The target was bacteriophage lambda head decoration protein D.

Target sequence: MEGIAQTRTEYGSGNRRWLGDLHGLNSTEGGTLNGALFPAGTFPDGLVRSGTDLGRVTASGLLGPYDNAATDGRQTCVGHLVSDQVVTATSRNDAALLNHGAVVRTYLPTGSGHDAAAEADLPGIRYRNA

Starting binder sequence: SRLEREVEELIRELKRYARENPKYRYYFDGWVKQLRVLLREYRRLKSSPSASERELRRAREDLAQSLSVYRTYFRRYKKKIREEREKASQ

Co-folded model of the target and the binder:
Amino acid sequence: MEGIAQTRTEYGSGNRRWLGDLHGLNSTEGGTLNGALFPAGTFPDGLVRSGTDLGRVTASGLLGPYDNAATDGRQTCVGHLVSDQVVTATSRNDAALLNHGAVVRTYLPTGSGHDAAAEADLPGIRYRNA
Amino acid sequence: SRLEREVEELIRELKRYARENPKYRYYFDGWVKQLRVLLREYRRLKSSPSASERELRRAREDLAQSLSVYRTYFRRYKKKIREEREKASQ
């Protein structure tokens, strides 16, 4: 258990420089990633990086990548993925997402999907540049 | 079914775009691979006399949601490709 938890913390945590305030981690929201929603290539080797903007599919309640052009509910950003997750086409990954606190947008990962519309969706987060 | 036909049509379009746009082939080929995994699983369960309604429903929902997601990404890449071609023609 502890070795798996340490691996989750270190290996699966990813780069968290995008976190502007560690206090937001005390009350993160839980959710489930639907791996079928994360296109290969955009998410190489199924890696969904810490900081990735997430949207919820209204019909299923499952999380996929935020996309302002979506029409299934993912056009509304519901938070930032806290820890790296590895998905497959059929996987379900329980994950934490940050929806309040502070974020340094400069450090969000390449491919996060982040844009100004996502920031408007998350009024509980203070965004800044590094 | 209509879902299967729409998925097959998307796969055909992705393969055509991958062939015509080598710069983006990595993405489109990867999407084809993922869609085929989901399509194969759905078809397997649909034709199985022992598959539960829940298993089949989940597989259908995953395929349909994946179709919706990939159409959105594909539209974005088609826009990128169109814009790049317009710049190259200037």
């Amino acid at each position: 258990m502890e070795g798996i938890a340490q691996t989750r913390t270190e290996y699966g945590s990813g780069n968290r420089r995008w976190l502007g305030d560690l206090h937001g981690l005390n009350s993160t929201e839980g959710g489930t990633l639907n791996g079928a929603l994360f296109p290969a290539g955009t998410f190489p080797d199924g890696l969904v990086r810490s900081g990735t903007d997430l949207g919820r599919v209204t019909a299923s309640g499952l999380l996929g990548p935020y996309d302002n052009a979506a029409t299934d509910g993912r056009q509304t950003c519901v938070g930032h993925l806290v820890s790296d997750q590895v998905v497959t086409a059929t996987s379900r990954n329980d994950a934490a997402l940050l929806n309040h606190g502070a974020v340094v947008r400069t450090y969000l990962p390449t491919g996060s999907g982040h844009d100004a519309a996502a920031e408007a969706d998350l009024p509980g987060i203070r965004y800044r540049n590094a | 079914s209509r879902l299967e036909r729409e998925v097959e049509e998307l796969i055909r379009e992705l393969k055509r775009y991958a062939r015509e746009n080598p710069k983006y082939r990595y993405y489109f080929d990867g999407w084809v691979k993922q869609l085929r995994v989901l399509l194969r699983e759905y078809r397997r369960l649909k034709s199985s006399p022992s598959a539960s309604e829940r298993e089949l429903r989940r597989a259908r929902e995953d395929l349909a949601q994946s179709l919706s997601v990939y159409r959105t990404y594909f539209r974005r890449y088609k826009k990128k490709i169109r814009e790049e071609r317009e710049k190259a023609s200037q």

Every structure and outcome here was computed, and none has been confirmed by experiment.

## Candidate 1: R76L

The starting binder, the first reference, could not be placed reliably on the target, so its Arg76, in helix 3, had no known partner. Computed against that reference, R76L was negative for binding. The variant could not be placed either, leaving no contacts to explain why.

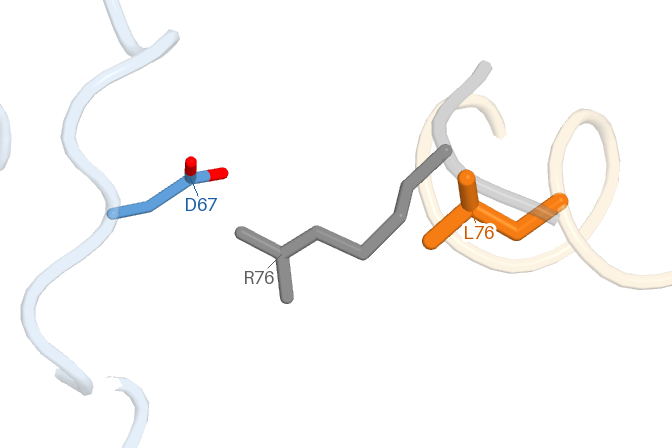
R76L near target Asp67, with the old side chain gray, the new one orange and target residues blue. In every panel, a dashed line is a polar contact in that particular model; only those that persist from model to model count as bonds in the text.

## Candidate 2: Y27D and S68F

Binder Tyr27 in helix 2 and Ser68 in helix 3 had no assignable contacts. Computationally, the binder carrying Y27D and S68F bound less favorably than the reference. Its position stayed uncertain, and neither change could be singled out.

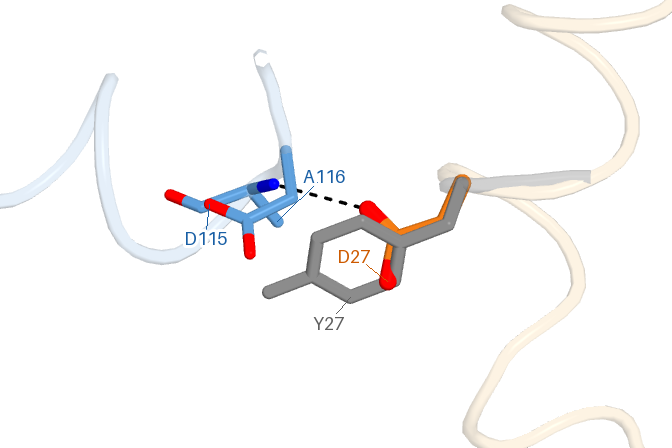
Y27D near target Asp115 and Ala116, with the old binder overlaid on the new pose.

## Candidate 3: V37I

V37I added one carbon to binder Val37, a helix 2 residue without an established partner. The prediction gave reason to expect neither stronger nor weaker binding. No definite interface emerged, and valine stayed.

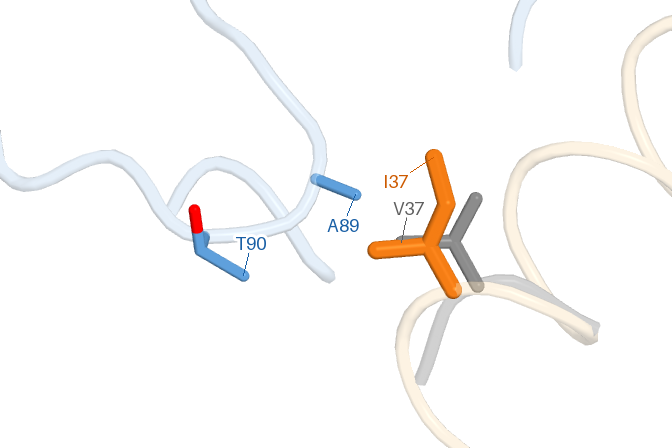
V37I with target Ala89 and Thr90.

## Candidate 4: Y27R, Q65L and Y77F

These changes replaced binder Tyr27 and two helix 3 residues, Gln65 and Tyr77, all without known contacts. With Y27R, Q65L and Y77F, the binder was predicted to hold the target less firmly. The docking remained too doubtful to suggest a cause.

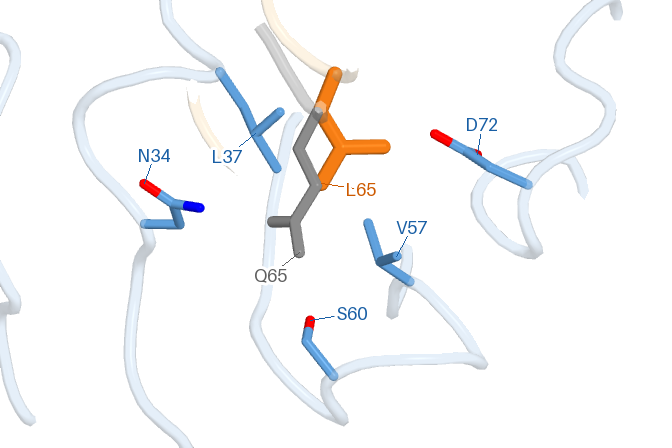
Q65L among target Asn34, Leu37, Val57, Ser60 and Asp72.

## Candidate 5: Y27D

Here binder Tyr27, still without a defined partner, became aspartate on its own. Modelled binding strength seemed lower than for the reference. Trading the ring for a short acid was therefore unfavorable by itself, although no reliable contacts showed why.

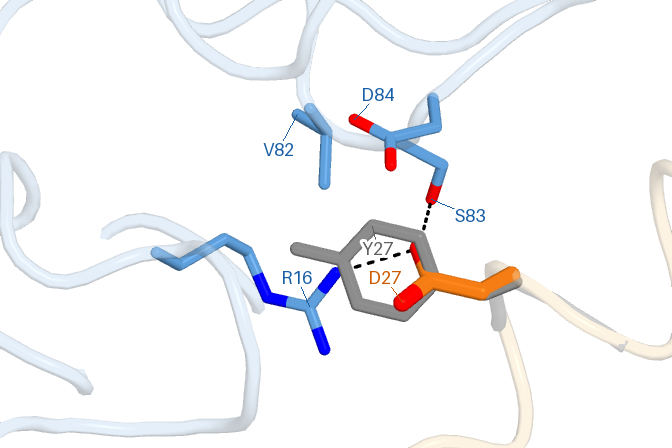
Y27D near target Arg16, Val82, Ser83 and Asp84, with the old binder overlaid on the new pose.

## Candidate 6: Y27H and D62E

Y27H kept a ring at binder position 27, and D62E lengthened an acid in helix 3; neither original residue had a known partner. Judging by the prediction, this variant would presumably bind more weakly than the reference. It too lacked a settled position, so the loss went unexplained.

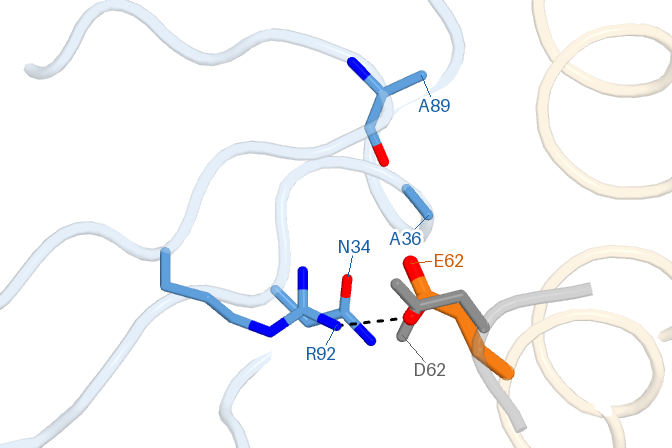
D62E with target Asn34, Ala36, Ala89 and Arg92.

## Candidate 7: R58D and Y73Q

Binder Arg58 and Tyr73, both in helix 3, had no assigned contacts. The computed effect of R58D with Y73Q was negative for binding. No trustworthy interface appeared, and the starting sequence remained the reference.

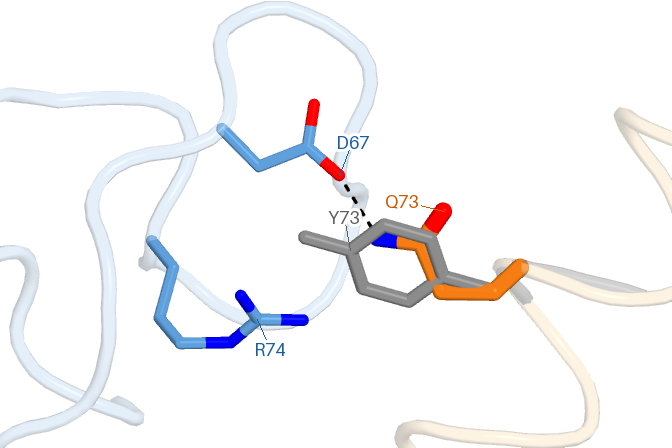
Y73Q near target Asp67 and Arg74, with the old binder overlaid on the new pose.

## Candidate 8: Y26E, Y70F and Y73W

Three binder tyrosines without established partners were replaced, Tyr26 in helix 2 and Tyr70 and Tyr73 in helix 3. Computationally, the binder carrying Y26E, Y70F and Y73W bound far more favorably, and it became the reference.

A definite interface now appeared. Binder Phe70 and Trp73 both lay against target Pro39, and Trp73 also reached Thr42, while Glu26 made no consistent contact. Aromatic faces pack well on proline, so this loop plausibly provided an anchor, though the credit could not be divided among the changes.

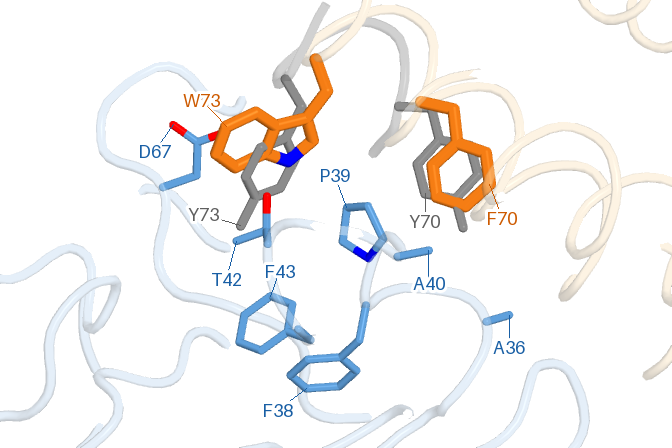
Y73W and Y70F around target Ala36, Pro39, Thr42 and Asp67.

## Candidate 9: Y27F and L38I

In helix 2, binder Tyr27 rested on target Gly41, and Leu38 on Ala36 and Ala89. The prediction gave reason to expect much weaker binding with Y27F and L38I. The binder no longer docked convincingly. The missing hydroxyl may have mattered, or isoleucine's branch near the backbone may have fitted the alanines poorly.

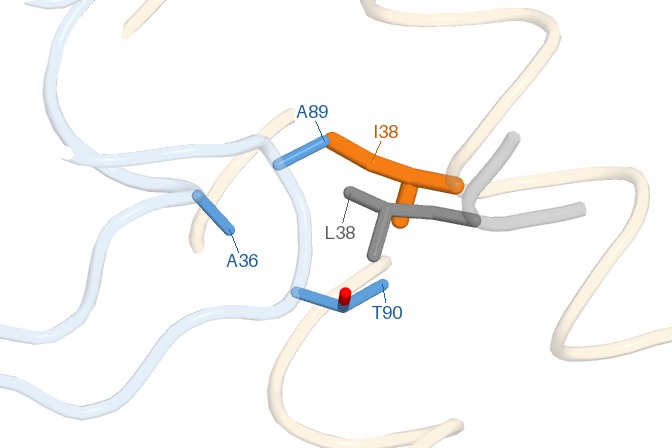
L38I with target Ala36, Ala89 and Thr90.

## Candidate 10: Y27F, Q34R and F70L

Binder Gln34, in helix 2, hydrogen-bonded to the backbone of target Phe38 and Ala40 and lay against Pro39 and Ala40. Binder Tyr27 touched target Gly41, and Phe70 touched Pro39. With Y27F, Q34R and F70L, the modelled binder held the target far less firmly. Its placement became uncertain, perhaps because all three changes disturbed the same target loop.

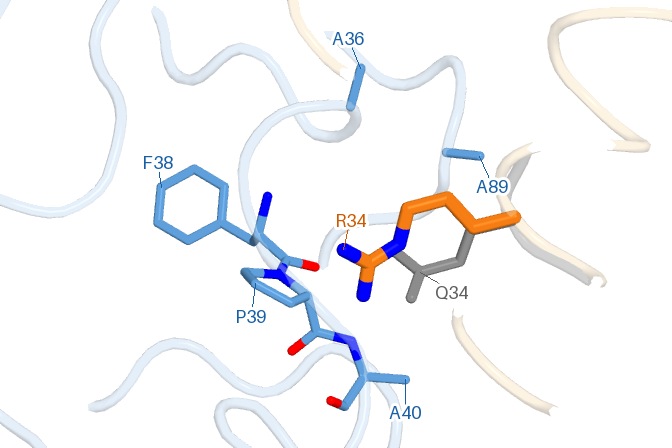
Q34R overlaid on the earlier pose, beside target Phe38, Pro39 and Ala40.

## Candidate 11: Q34N

Q34N shortened binder Gln34, the partner of target Phe38, Pro39 and Ala40, by one carbon. Predicted binding strength was far higher, making this the new reference.

The asparagine hydrogen-bonded to the backbone of target Ala36 and contacted Pro39 and Ala89. Binder Trp31 left target Ala40 and bonded to Thr42, while binder Gln65 exchanged its bond to target Asn34 for one to Asp72 and settled against Leu37. The shorter amide probably let both helices seat better while still pairing with the target's backbone.

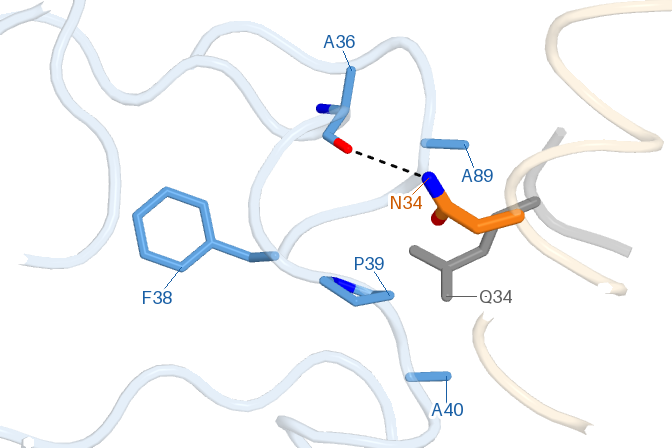
Q34N with target Ala36, Phe38, Pro39, Ala40 and Ala89.

## Candidate 12: Y27W, N34V and Q65H

Binder Tyr27 touched target Gly41, binder Asn34 bonded to the Ala36 backbone, and binder Gln65 contacted Leu37 and Asp72. On the prediction, the Y27W, N34V and Q65H variant would presumably bind much more weakly. No dependable pose survived. Valine cannot make a side-chain hydrogen bond, though either new ring might also have fitted badly.

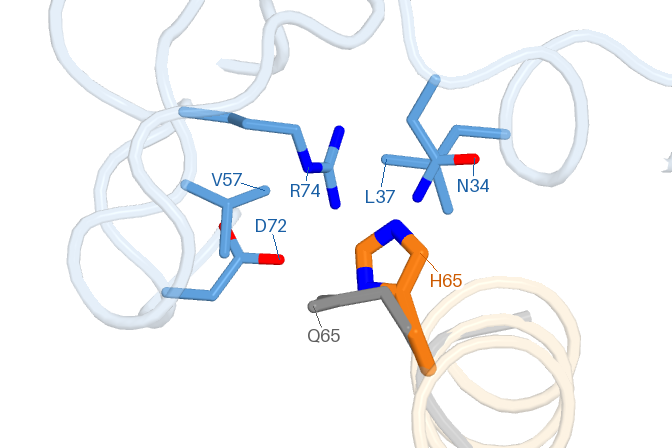
Q65H overlaid on the earlier pose, among target Asn34, Leu37, Val57 and Asp72.

## Candidate 13: G30P

Binder Gly30, in helix 2, only grazed target Pro39, Ala40 and Gly41. Computed against the reference, G30P was strongly negative for binding, and the docking became unreliable. Proline lacks the amide hydrogen a helix needs and adds bulk, so it probably distorted the helix or crowded the target loop.

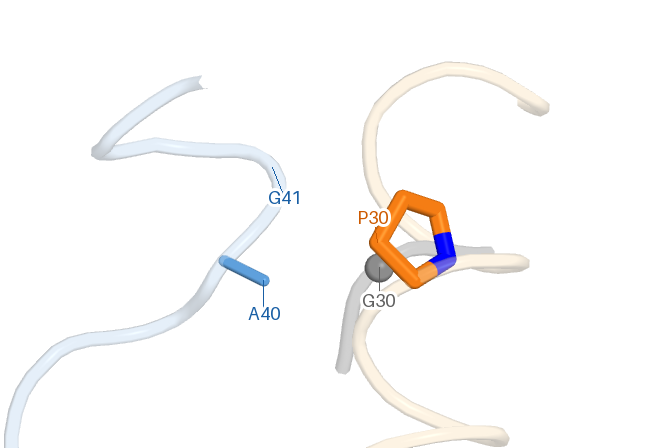
G30P beside target Ala40 and Gly41.

## Candidate 14: Y27T and N34I

These changes replaced binder Tyr27, against target Gly41, and binder Asn34, which engaged Ala36, Pro39 and Ala89. Computationally, the binder carrying Y27T and N34I bound far less favorably, with no clear position on the target. Like valine, isoleucine could not supply the bond to Ala36, but the lost ring at 27 was an equally possible cause.

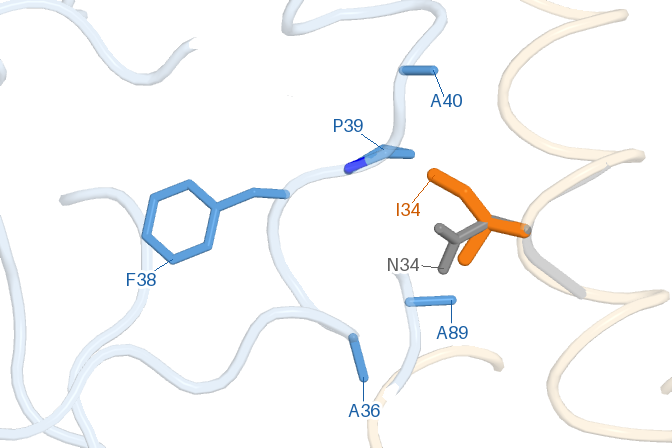
N34I overlaid on the earlier pose, near target Ala36, Pro39 and Ala89.

## Candidate 15: L38Y, R58H and F70Y

Binder Leu38 lay against target Ala36 and Ala89, and binder Phe70 against Pro39. Binder Arg58 bonded to the backbone of target Thr90 and touched Arg92 despite their shared charge. The prediction gave reason to expect much weaker binding with L38Y, R58H and F70Y. The interface could no longer be defined. Tyrosine may have been too large at 38, or histidine too short at 58.

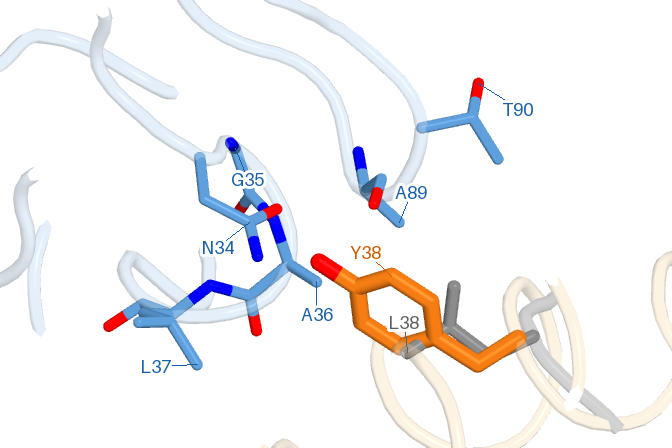
L38Y overlaid on the earlier pose, near target Ala36, Ala89 and Thr90.

## Candidate 16: Q65D and R76G

Binder Gln65 contacted target Leu37 and hydrogen-bonded to Asp72, while binder Arg76 formed a salt bridge with Asp67. With Q65D and R76G, the binder was predicted to hold the target much less firmly.

The new aspartate merely brushed target Leu37, Val57 and Ser60, and the glycine had no lasting partner. Binder Trp73 gained contact with target Thr42, but binder Asn34 lost Ala89 and Ser66 lost its bond to the Ala36 backbone. Aspartate was probably too short, while glycine removed the salt bridge and may have loosened the helix.

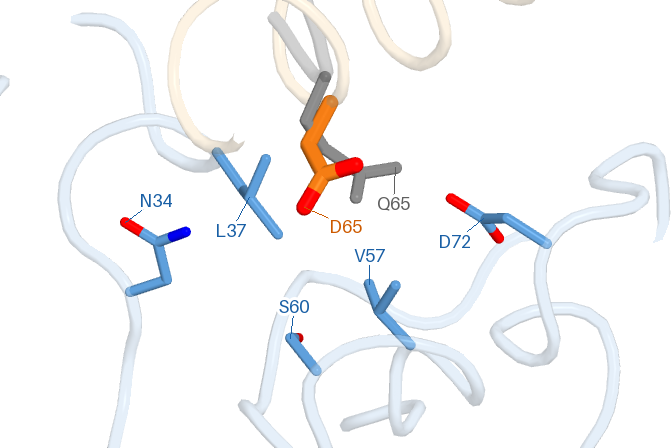
Q65D among target Asn34, Leu37, Val57, Ser60 and Asp72.

## Candidate 17: Q65E and F70Y

Binder Gln65, against target Leu37 and Asp72, became glutamate, and binder Phe70, against Pro39, returned to tyrosine. Modelled binding strength with Q65E and F70Y was higher than for the reference, and both changes were kept.

Binder Glu65 hydrogen-bonded to target Asn34 and Ser60 and touched Val57, apparently reaching where aspartate had not. Binder Tyr70 bonded to the Ala36 backbone, Val69 and Trp73 gained contact with target Leu37, and Arg76 with Ala69. These gains seemingly outweighed the lost contacts of binder Trp31 with target Thr42, Asn34 with Pro39, and Leu38 with Ala36. Neither change was tested alone, but tyrosine at 70 was evidently tolerable, so F70Y probably did not explain candidate 15.

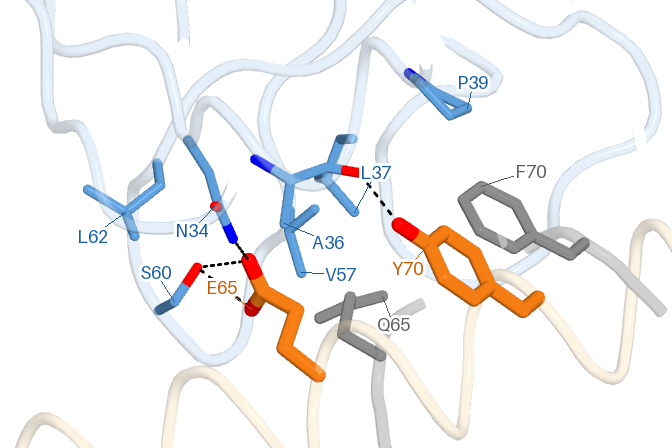
Q65E and F70Y with target Asn34, Ala36, Val57 and Ser60.

## What the predictions favor

Candidate 17 was the best design, with a confident interface and far stronger predicted binding than the start. It carried Y26E, Q34N, Q65E and Y73W.

Final binder sequence: SRLEREVEELIRELKRYARENPKYREYFDGWVKNLRVLLREYRRLKSSPSASERELRRAREDLAESLSVYRTWFRRYKKKIREEREKASQ

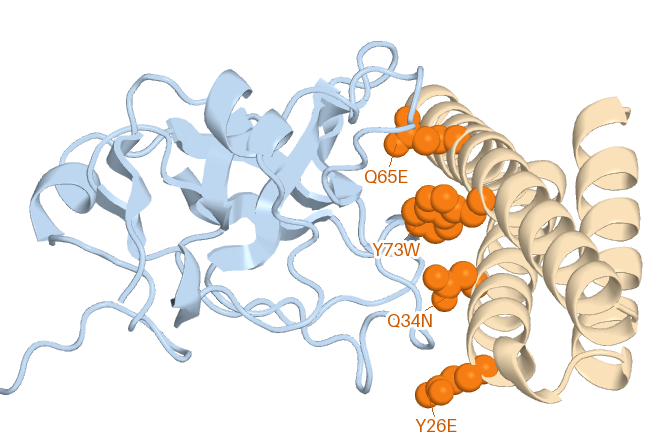
The final complex, with the target pale blue, the binder pale orange and side chains that differ from the start as orange spheres.

The predictions favor a binder that covers the target's Ala36 to Thr42 stretch with two helices. Binder Trp31 and Trp73 supplied aromatic faces for target Pro39, Val69 and Trp73 covered Leu37, and Glu26 and Tyr27 rested on Gly41. Binder Val37 and Leu38 gave target Ala89 modest aliphatic partners.

Around that packing, the favored polar groups had the right reach: asparagine at binder position 34, the clearest single gain, and tyrosine at 70 for the target's Ala36 backbone, with glutamate at 65 for target Asn34 and Ser60. Binder Asp62 and Arg76 formed salt bridges with target Arg92 and Asp67.

The predictions argue against proline at binder position 30. More tentatively, since the evidence came from combined changes or uncertain poses, they disfavor replacing Tyr27, Leu38 or Arg76, putting hydrophobic or long charged side chains at 34, and shortening the side chain at 65.